A minibinder against a HicA family toxin

The surface covered by this binder spanned an arginine-rich helix, the adjoining strands with their aromatic and aliphatic side chains, and the loops at their edge. It belonged to a type II toxin-antitoxin system HicA family toxin from Pseudomonadota.

The target sequence was: MNGREFVRRARGYAKRTSQAFSFDARRGKGSHGVLYLGDRRTVVQHGELKPGTLRNMLRQLEIPKEDF

The 78-residue starting binder was: MRDKVFKKIEENVDNPSPEVNNFLMLLEAADNESEEIKVIKKGAEKIKSALESKEPPLSEEQRRNSEIIYKILKEALQ

Predicted starting complex, target first:
């Protein structure tokens, strides 16, 4: 799964749970951005997400992996 | 709207730059069609400005990709 796909799924989760959602591209030429879900956030890189990275991102956003 | 833009960019643009990838992620994050339109309009304005600027010069690949993406975005807006 890549970063854009992660953003898509997180937006869907935010809608299902009625939480605020936004994405902020980093200043400059960063290869990532910051995704906000409610009062939580995670960094989302553009490329492929390793399984450990994905697990940490879901933990930071408090998204159960069975709901993602 | 955005799915058609994604498909056309995927079909026509290789090796998207970090700027293009940022645009795609912003477009993916739009919550509704009004926000999609805003992201597409802003992206088109940035590309038009880059194409018209003489500094910094775009590489041949950057210029080609920018022209392709600009056309795609303008068609989506009609």

Structures and outcomes alike came from computation, not from an assay. Each step changed the template, the best design up to that point.

At the start, the binder's second helix made most of the contacts. Its Met25 lay among target Gly3, Arg4, Phe23, Val44 and His46, Leu26 and Ala29 rested on target Phe23, and Glu28 paired with target Arg4 and Arg11. From the first helix, Phe6 and Glu10 met that same Arg4.

The first step, Asn22→Ile with Lys42→Glu, was predicted to strengthen binding, and became the template. Asn22 had touched target Ala25 and hydrogen-bonded to His46. Isoleucine instead leaned on target Ser31 and His32, while binder Asn21 took over the hydrogen bond and Met25 reached target Val7. Position 42, in the third helix, made no lasting contact either way. A nonpolar side chain may suit this edge, though neither replacement was tested alone.

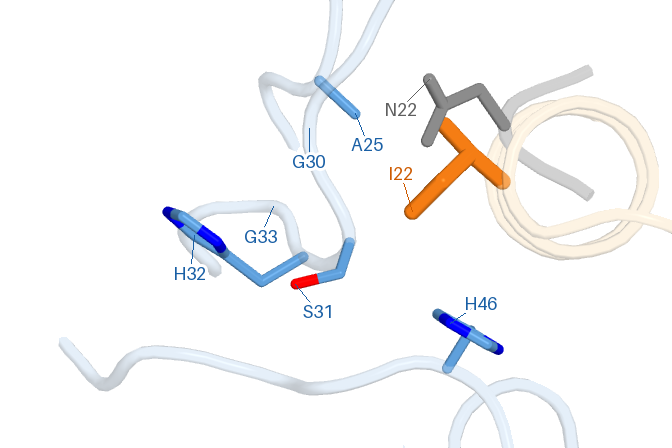
Asn22→Ile near target Ala25, Ser31, His32 and His46, with the old side chain gray, the new one orange and target residues blue. Dashes in these pictures mark polar contacts in a single prediction; the text goes by what most predictions agree on, which may be fewer bonds.

Arg2→Lys with Met25→Phe brought a large predicted setback. No reliable complex emerged. Arg2, in the first helix, had faced the like charge of target Arg11, while Met25 had filled the center of the site, where a rigid ring might fit poorly.

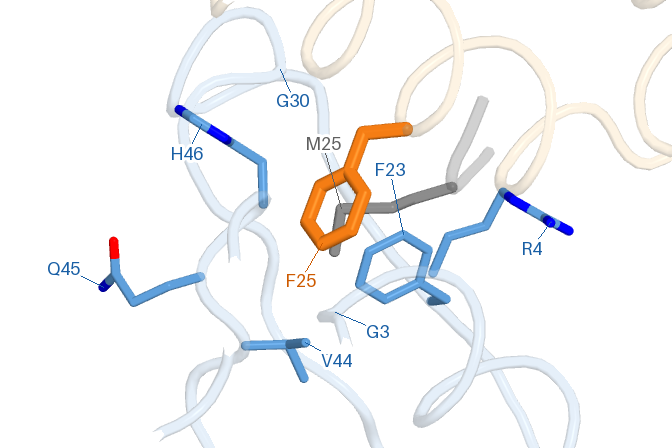
Met25→Phe among target Gly3, Arg4, Phe23, Val44 and His46.

With Glu10→Gln and Glu19→Thr, the modelled association seemed to deteriorate sharply. The binder could not be placed with confidence. Glutamine removed the charge that had paired with target Arg4, a likelier cause than the change at Glu19, which had only grazed target Lys29.

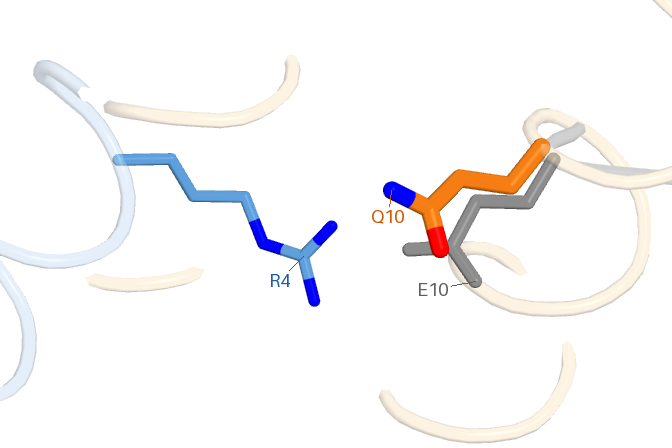
Glu10→Gln beside target Arg4, laid onto the template's pose.

Glu10→Gln with Glu28→Gln was predicted to weaken binding greatly. Both glutamates had formed salt bridges with target Arg4, and their amides, similar in size but uncharged, gave no dependable structure. This pointed to a need for negative charge opposite the basic helix, without showing which acid mattered more.

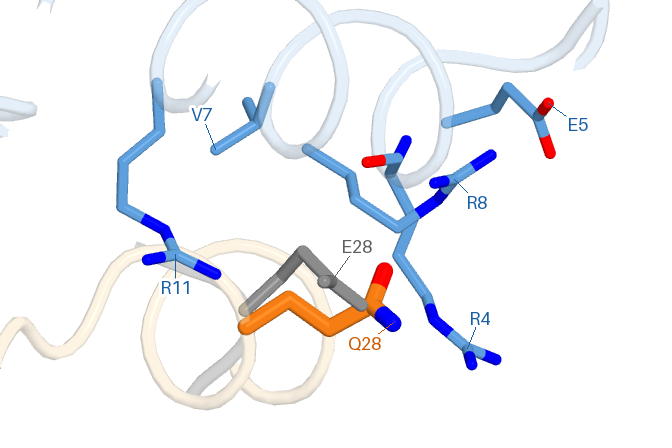
Glu28→Gln near target Arg4, Val7, Arg8 and Arg11, laid onto the template's pose.

The computed verdict on Met25→Gln with Glu28→Lys was a severe setback. The pair put a polar amide in the largely nonpolar center and a positive charge among the target's arginines. Either could explain why the binder found no convincing position.

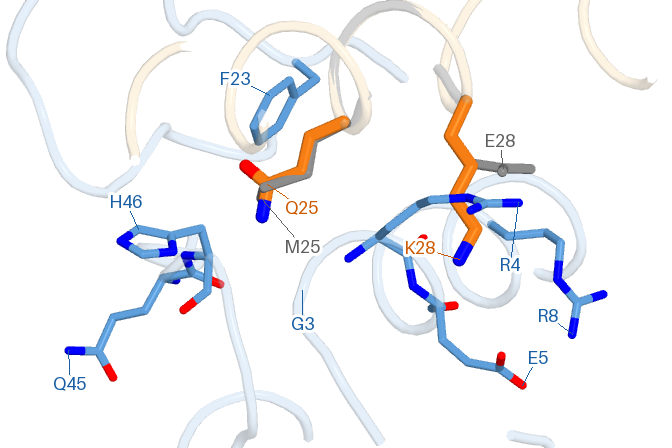
Met25→Gln and Glu28→Lys near target Arg4, Arg8, Phe23 and His46, laid onto the template's pose.

With Arg2→Lys alone, the predicted association seemed to improve, and this became the template. Lysine still sat near target Arg11, so the like charges remained, but Asp31, in the loop after the binder's second helix, gained salt bridges to target Arg11 and Lys15. The smaller side chain may have left room for that pairing. The result also cast suspicion on Phe25 in the second step.

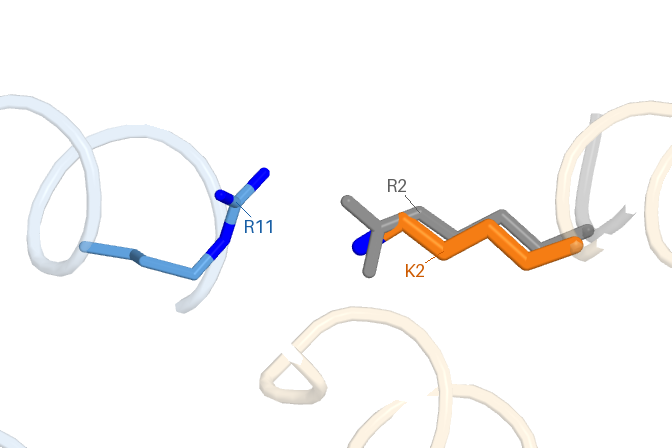
Arg2→Lys beside target Arg11.

Lys2→Met with Leu24→Asn was predicted to make binding much weaker. No trustworthy complex remained. The contacts did not explain this, since methionine removed an apparent repulsion from target Arg11 and Leu24 had only brushed target Arg4. Asparagine may have unsettled the second helix.

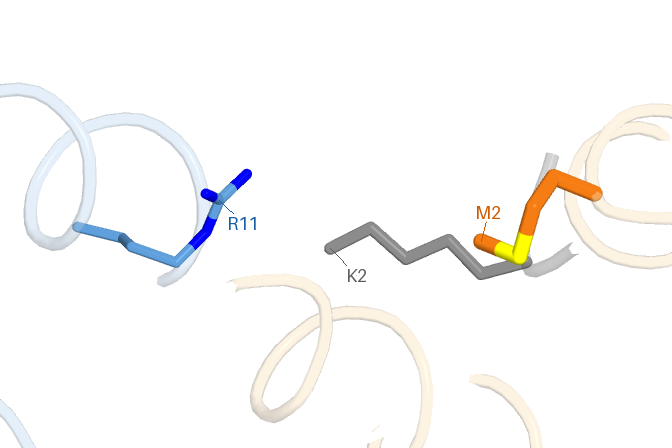
Lys2→Met beside target Arg11, laid onto the template's pose.

Pro18→Ala with Asn21→Phe amounted to a predicted setback. Both positions, early in the second helix, stayed against target His46, and alanine also touched Ser31. Phenylalanine, however, could not make the asparagine's hydrogen bond to His46. That loss, or the loss of proline's rigidity, may have been the cost.

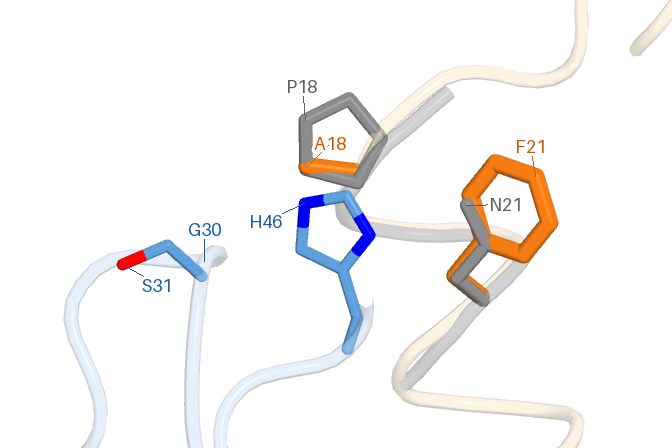
Pro18→Ala and Asn21→Phe near target Gly30, Ser31 and His46.

With Phe23→Trp and Asp31→Gln in the binder, the modelled association seemed to improve, and both were carried forward. Neither ring at position 23 held a steady target contact. Gln31 gave up the aspartate's salt bridges, but lay against target Arg11 and Phe21 and hydrogen-bonded to the Phe21 backbone. Binder Ala29 also reached that phenylalanine, and Ile22 met target Ala25, while target His46 lost its contact with Pro18 and its hydrogen bond with Asn21. A closer fit along the strand plausibly outweighed these losses, though tryptophan may have contributed indirectly.

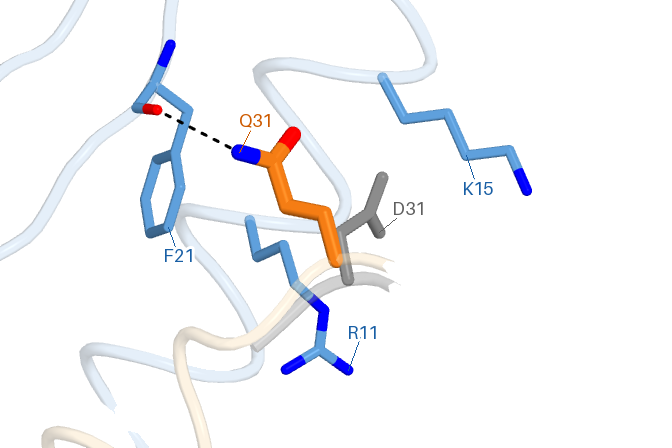
Asp31→Gln near target Arg11, Lys15 and Phe21.

Glu10→Pro weakened predicted binding by a wide margin. The salt bridge to target Arg4 vanished, Ile22 left target Ala25 and His46, and Met25 left Val7, although Asn21 regained its hydrogen bond. Like the earlier glutamine, proline lacked the charge, and it may also have distorted the first helix.

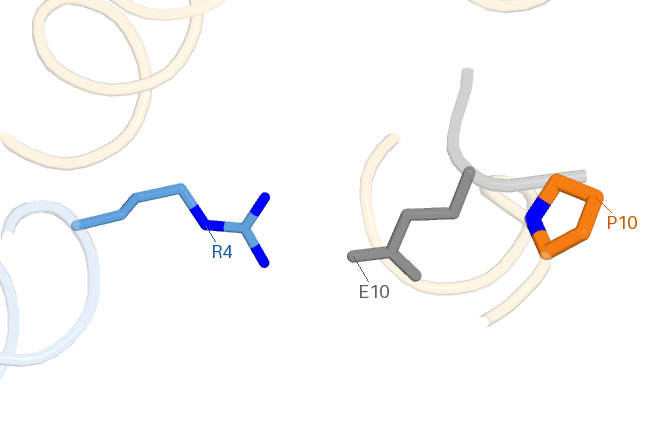
Glu10→Pro beside target Arg4.

The result for Lys2→Tyr with Leu24→Gln was a major computed setback. The binder's placement became uncertain. Again Lys2 had been removed while Leu24 turned polar, so the two could not be separated. Their marginal contacts offered no explanation, though the leucine may have supported the binder's own fold.

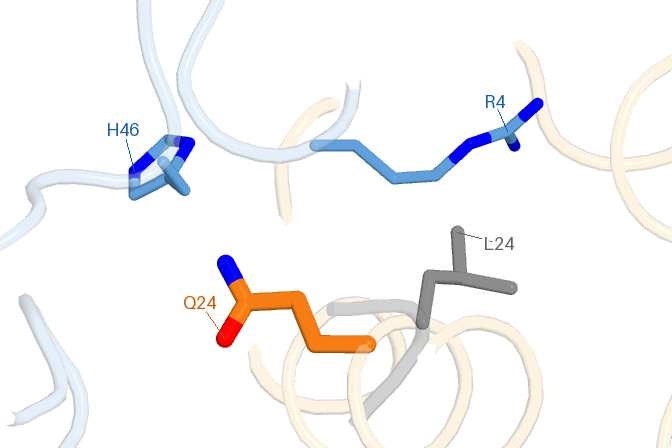
Leu24→Gln near target Arg4 and His46, laid onto the template's pose.

With Met25→Phe alone, the predicted association seemed to deteriorate badly. No credible complex formed. Methionine had threaded between target Val7, Phe23, Val44 and His46, and being hydrophobic was evidently not enough to replace it. The space probably needed a slender, flexible chain.

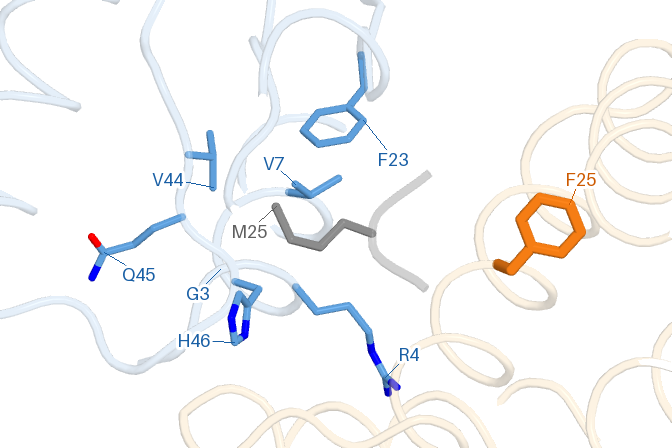
Met25→Phe among target Val7, Phe23, Val44 and His46, laid onto the template's pose.

Met25→Asn was also expected to weaken binding greatly. It gave no secure placement. Short and polar, asparagine presumably could neither span methionine's contacts nor repay the cost of burying an amide against target Val7 and Phe23.

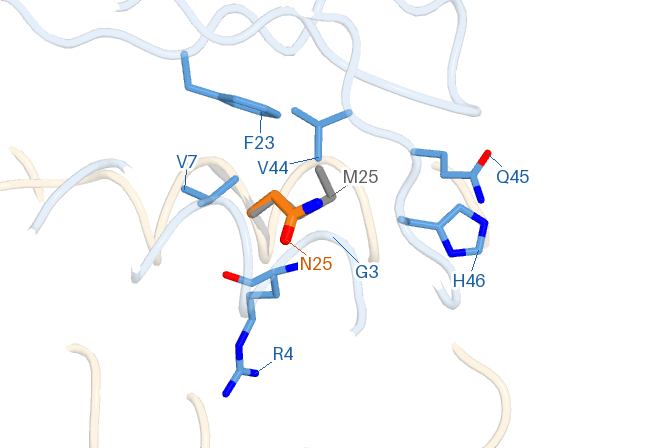
Met25→Asn among target Val7, Phe23, Val44 and His46, laid onto the template's pose.

Ile22→Val with Glu28→Asp came out as a large predicted setback. Each side chain was shortened by a carbon. Valine kept target Ala25, Ser31 and His32 but lost Gly30 and His46. Aspartate lost target Val7 and the salt bridge to Arg11, gaining one to Arg8. Binder Glu10 also let go of target Arg4, and new contacts from Glu19 and Leu24 apparently did not compensate.

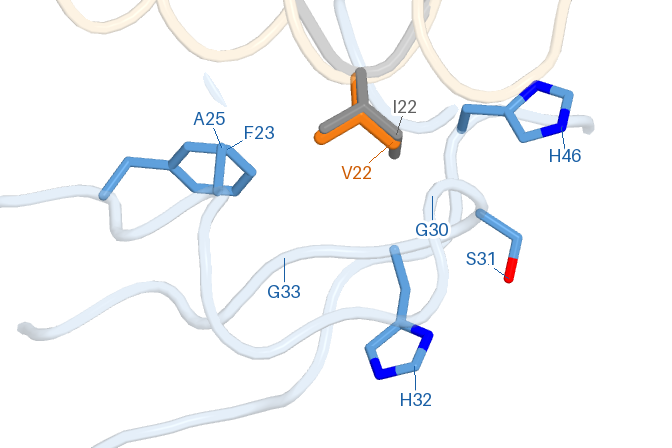
Ile22→Val near target Ala25, Gly30, Ser31, His32 and His46.

With Ile22→Asn and Met25→Ile, the computed association seemed to fall away steeply. The complex was no longer well defined. Asparagine had been compatible with the starting complex, so suspicion fell more on Ile25, whose short, branched chain might not reach as far as methionine's had.

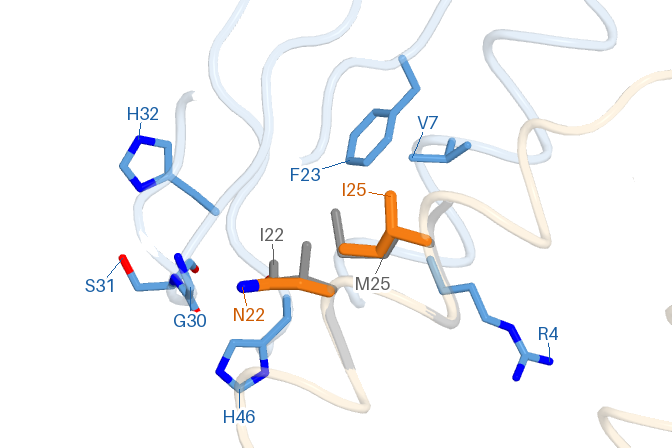
Ile22→Asn and Met25→Ile near target Val7, Phe23, His32 and His46, laid onto the template's pose.

Glu28→Asp by itself was predicted to weaken binding severely. Aspartate formed salt bridges with target Arg4 and Arg8 and kept the backbone hydrogen bond involving Arg11. It lost the Arg11 salt bridge, however, along with glutamate's packing against Arg4 and Val7. The charge was unchanged, so reach appeared to matter too, and this replacement could account for the earlier setback with Val22.

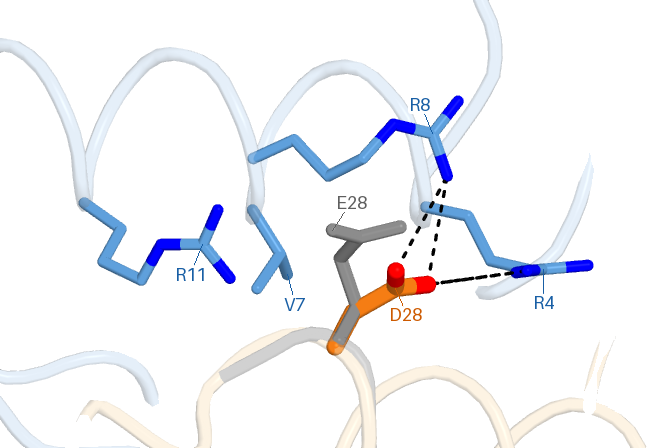
Glu28→Asp among target Arg4, Val7, Arg8 and Arg11.

The outcome for Glu19→Asp with Ala30→Tyr was a heavy predicted setback. No reliable arrangement was found. Glu19 had only skimmed target Gly30, and Ala30 had hardly met target Arg11, so lost contacts explained little. A bulky tyrosine may have disturbed the loop carrying Gln31.

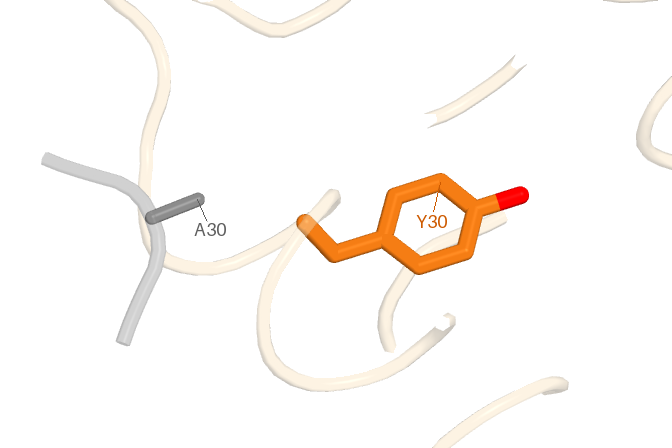
Ala30→Tyr, laid onto the template's pose, with no target residue close enough to draw.

With Leu26→Ile, the modelled association seemed to deteriorate drastically. The isomer left the binder without a dependable position. Leucine had rested on target Phe23 and Ala25, and branching next to the backbone may have spoiled that fit or strained the helix.

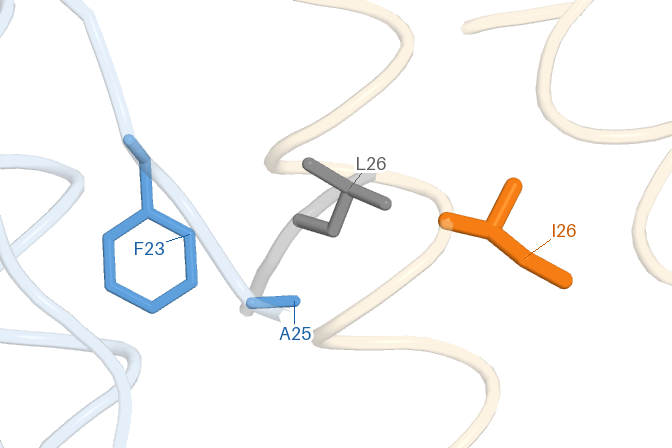
Leu26→Ile near target Phe23 and Ala25, laid onto the template's pose.

Leu26→His was predicted to leave binding about as it was, and the template stayed unchanged. Histidine lay against the same target Phe23 and Ala25. Like leucine, it branches one carbon further out than isoleucine, suggesting that shape mattered more here than strict hydrophobicity.

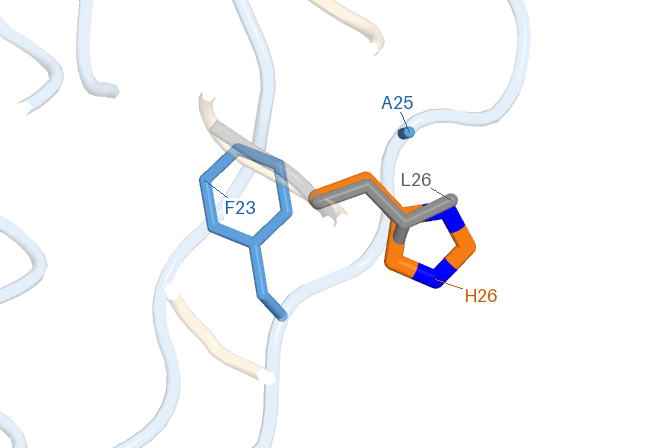
Leu26→His near target Phe23 and Ala25.

The best design overall came from the ninth step and carried Arg2→Lys, Asn22→Ile, Phe23→Trp, Asp31→Gln and Lys42→Glu. It was predicted to bind far better than the start, through a confidently modelled interface.

Its sequence was: MKDKVFKKIEENVDNPSPEVNIWLMLLEAAQNESEEIKVIKEGAEKIKSALESKEPPLSEEQRRNSEIIYKILKEALQ

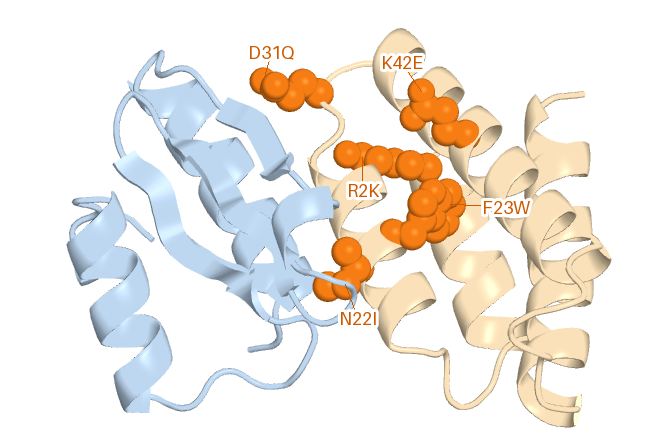
The final complex, with the target pale blue, the binder pale orange and side chains differing from the start as orange spheres.

The predictions favored a binder centered on a long, flexible, nonpolar Met25 against target Val7, Phe23, Val44 and His46. Opposite the basic helix they favored glutamates, Glu10 for target Arg4 and Glu28 with the length to reach both Arg4 and Arg11. Position 26 accepted leucine or histidine over target Phe23, and lysine was preferred to arginine at position 2. Ile22 along the target's Gly30 to His32 stretch and Gln31 at its Phe21 backbone were also favored, though each arrived with a second replacement.

They argued against rings, amides and probably branching at position 25, against shortening Glu28, against proline at 10 and against isoleucine at 26. On the evidence of paired replacements only, they also discouraged removing the charge at 28, making Leu24 polar or enlarging Ala30.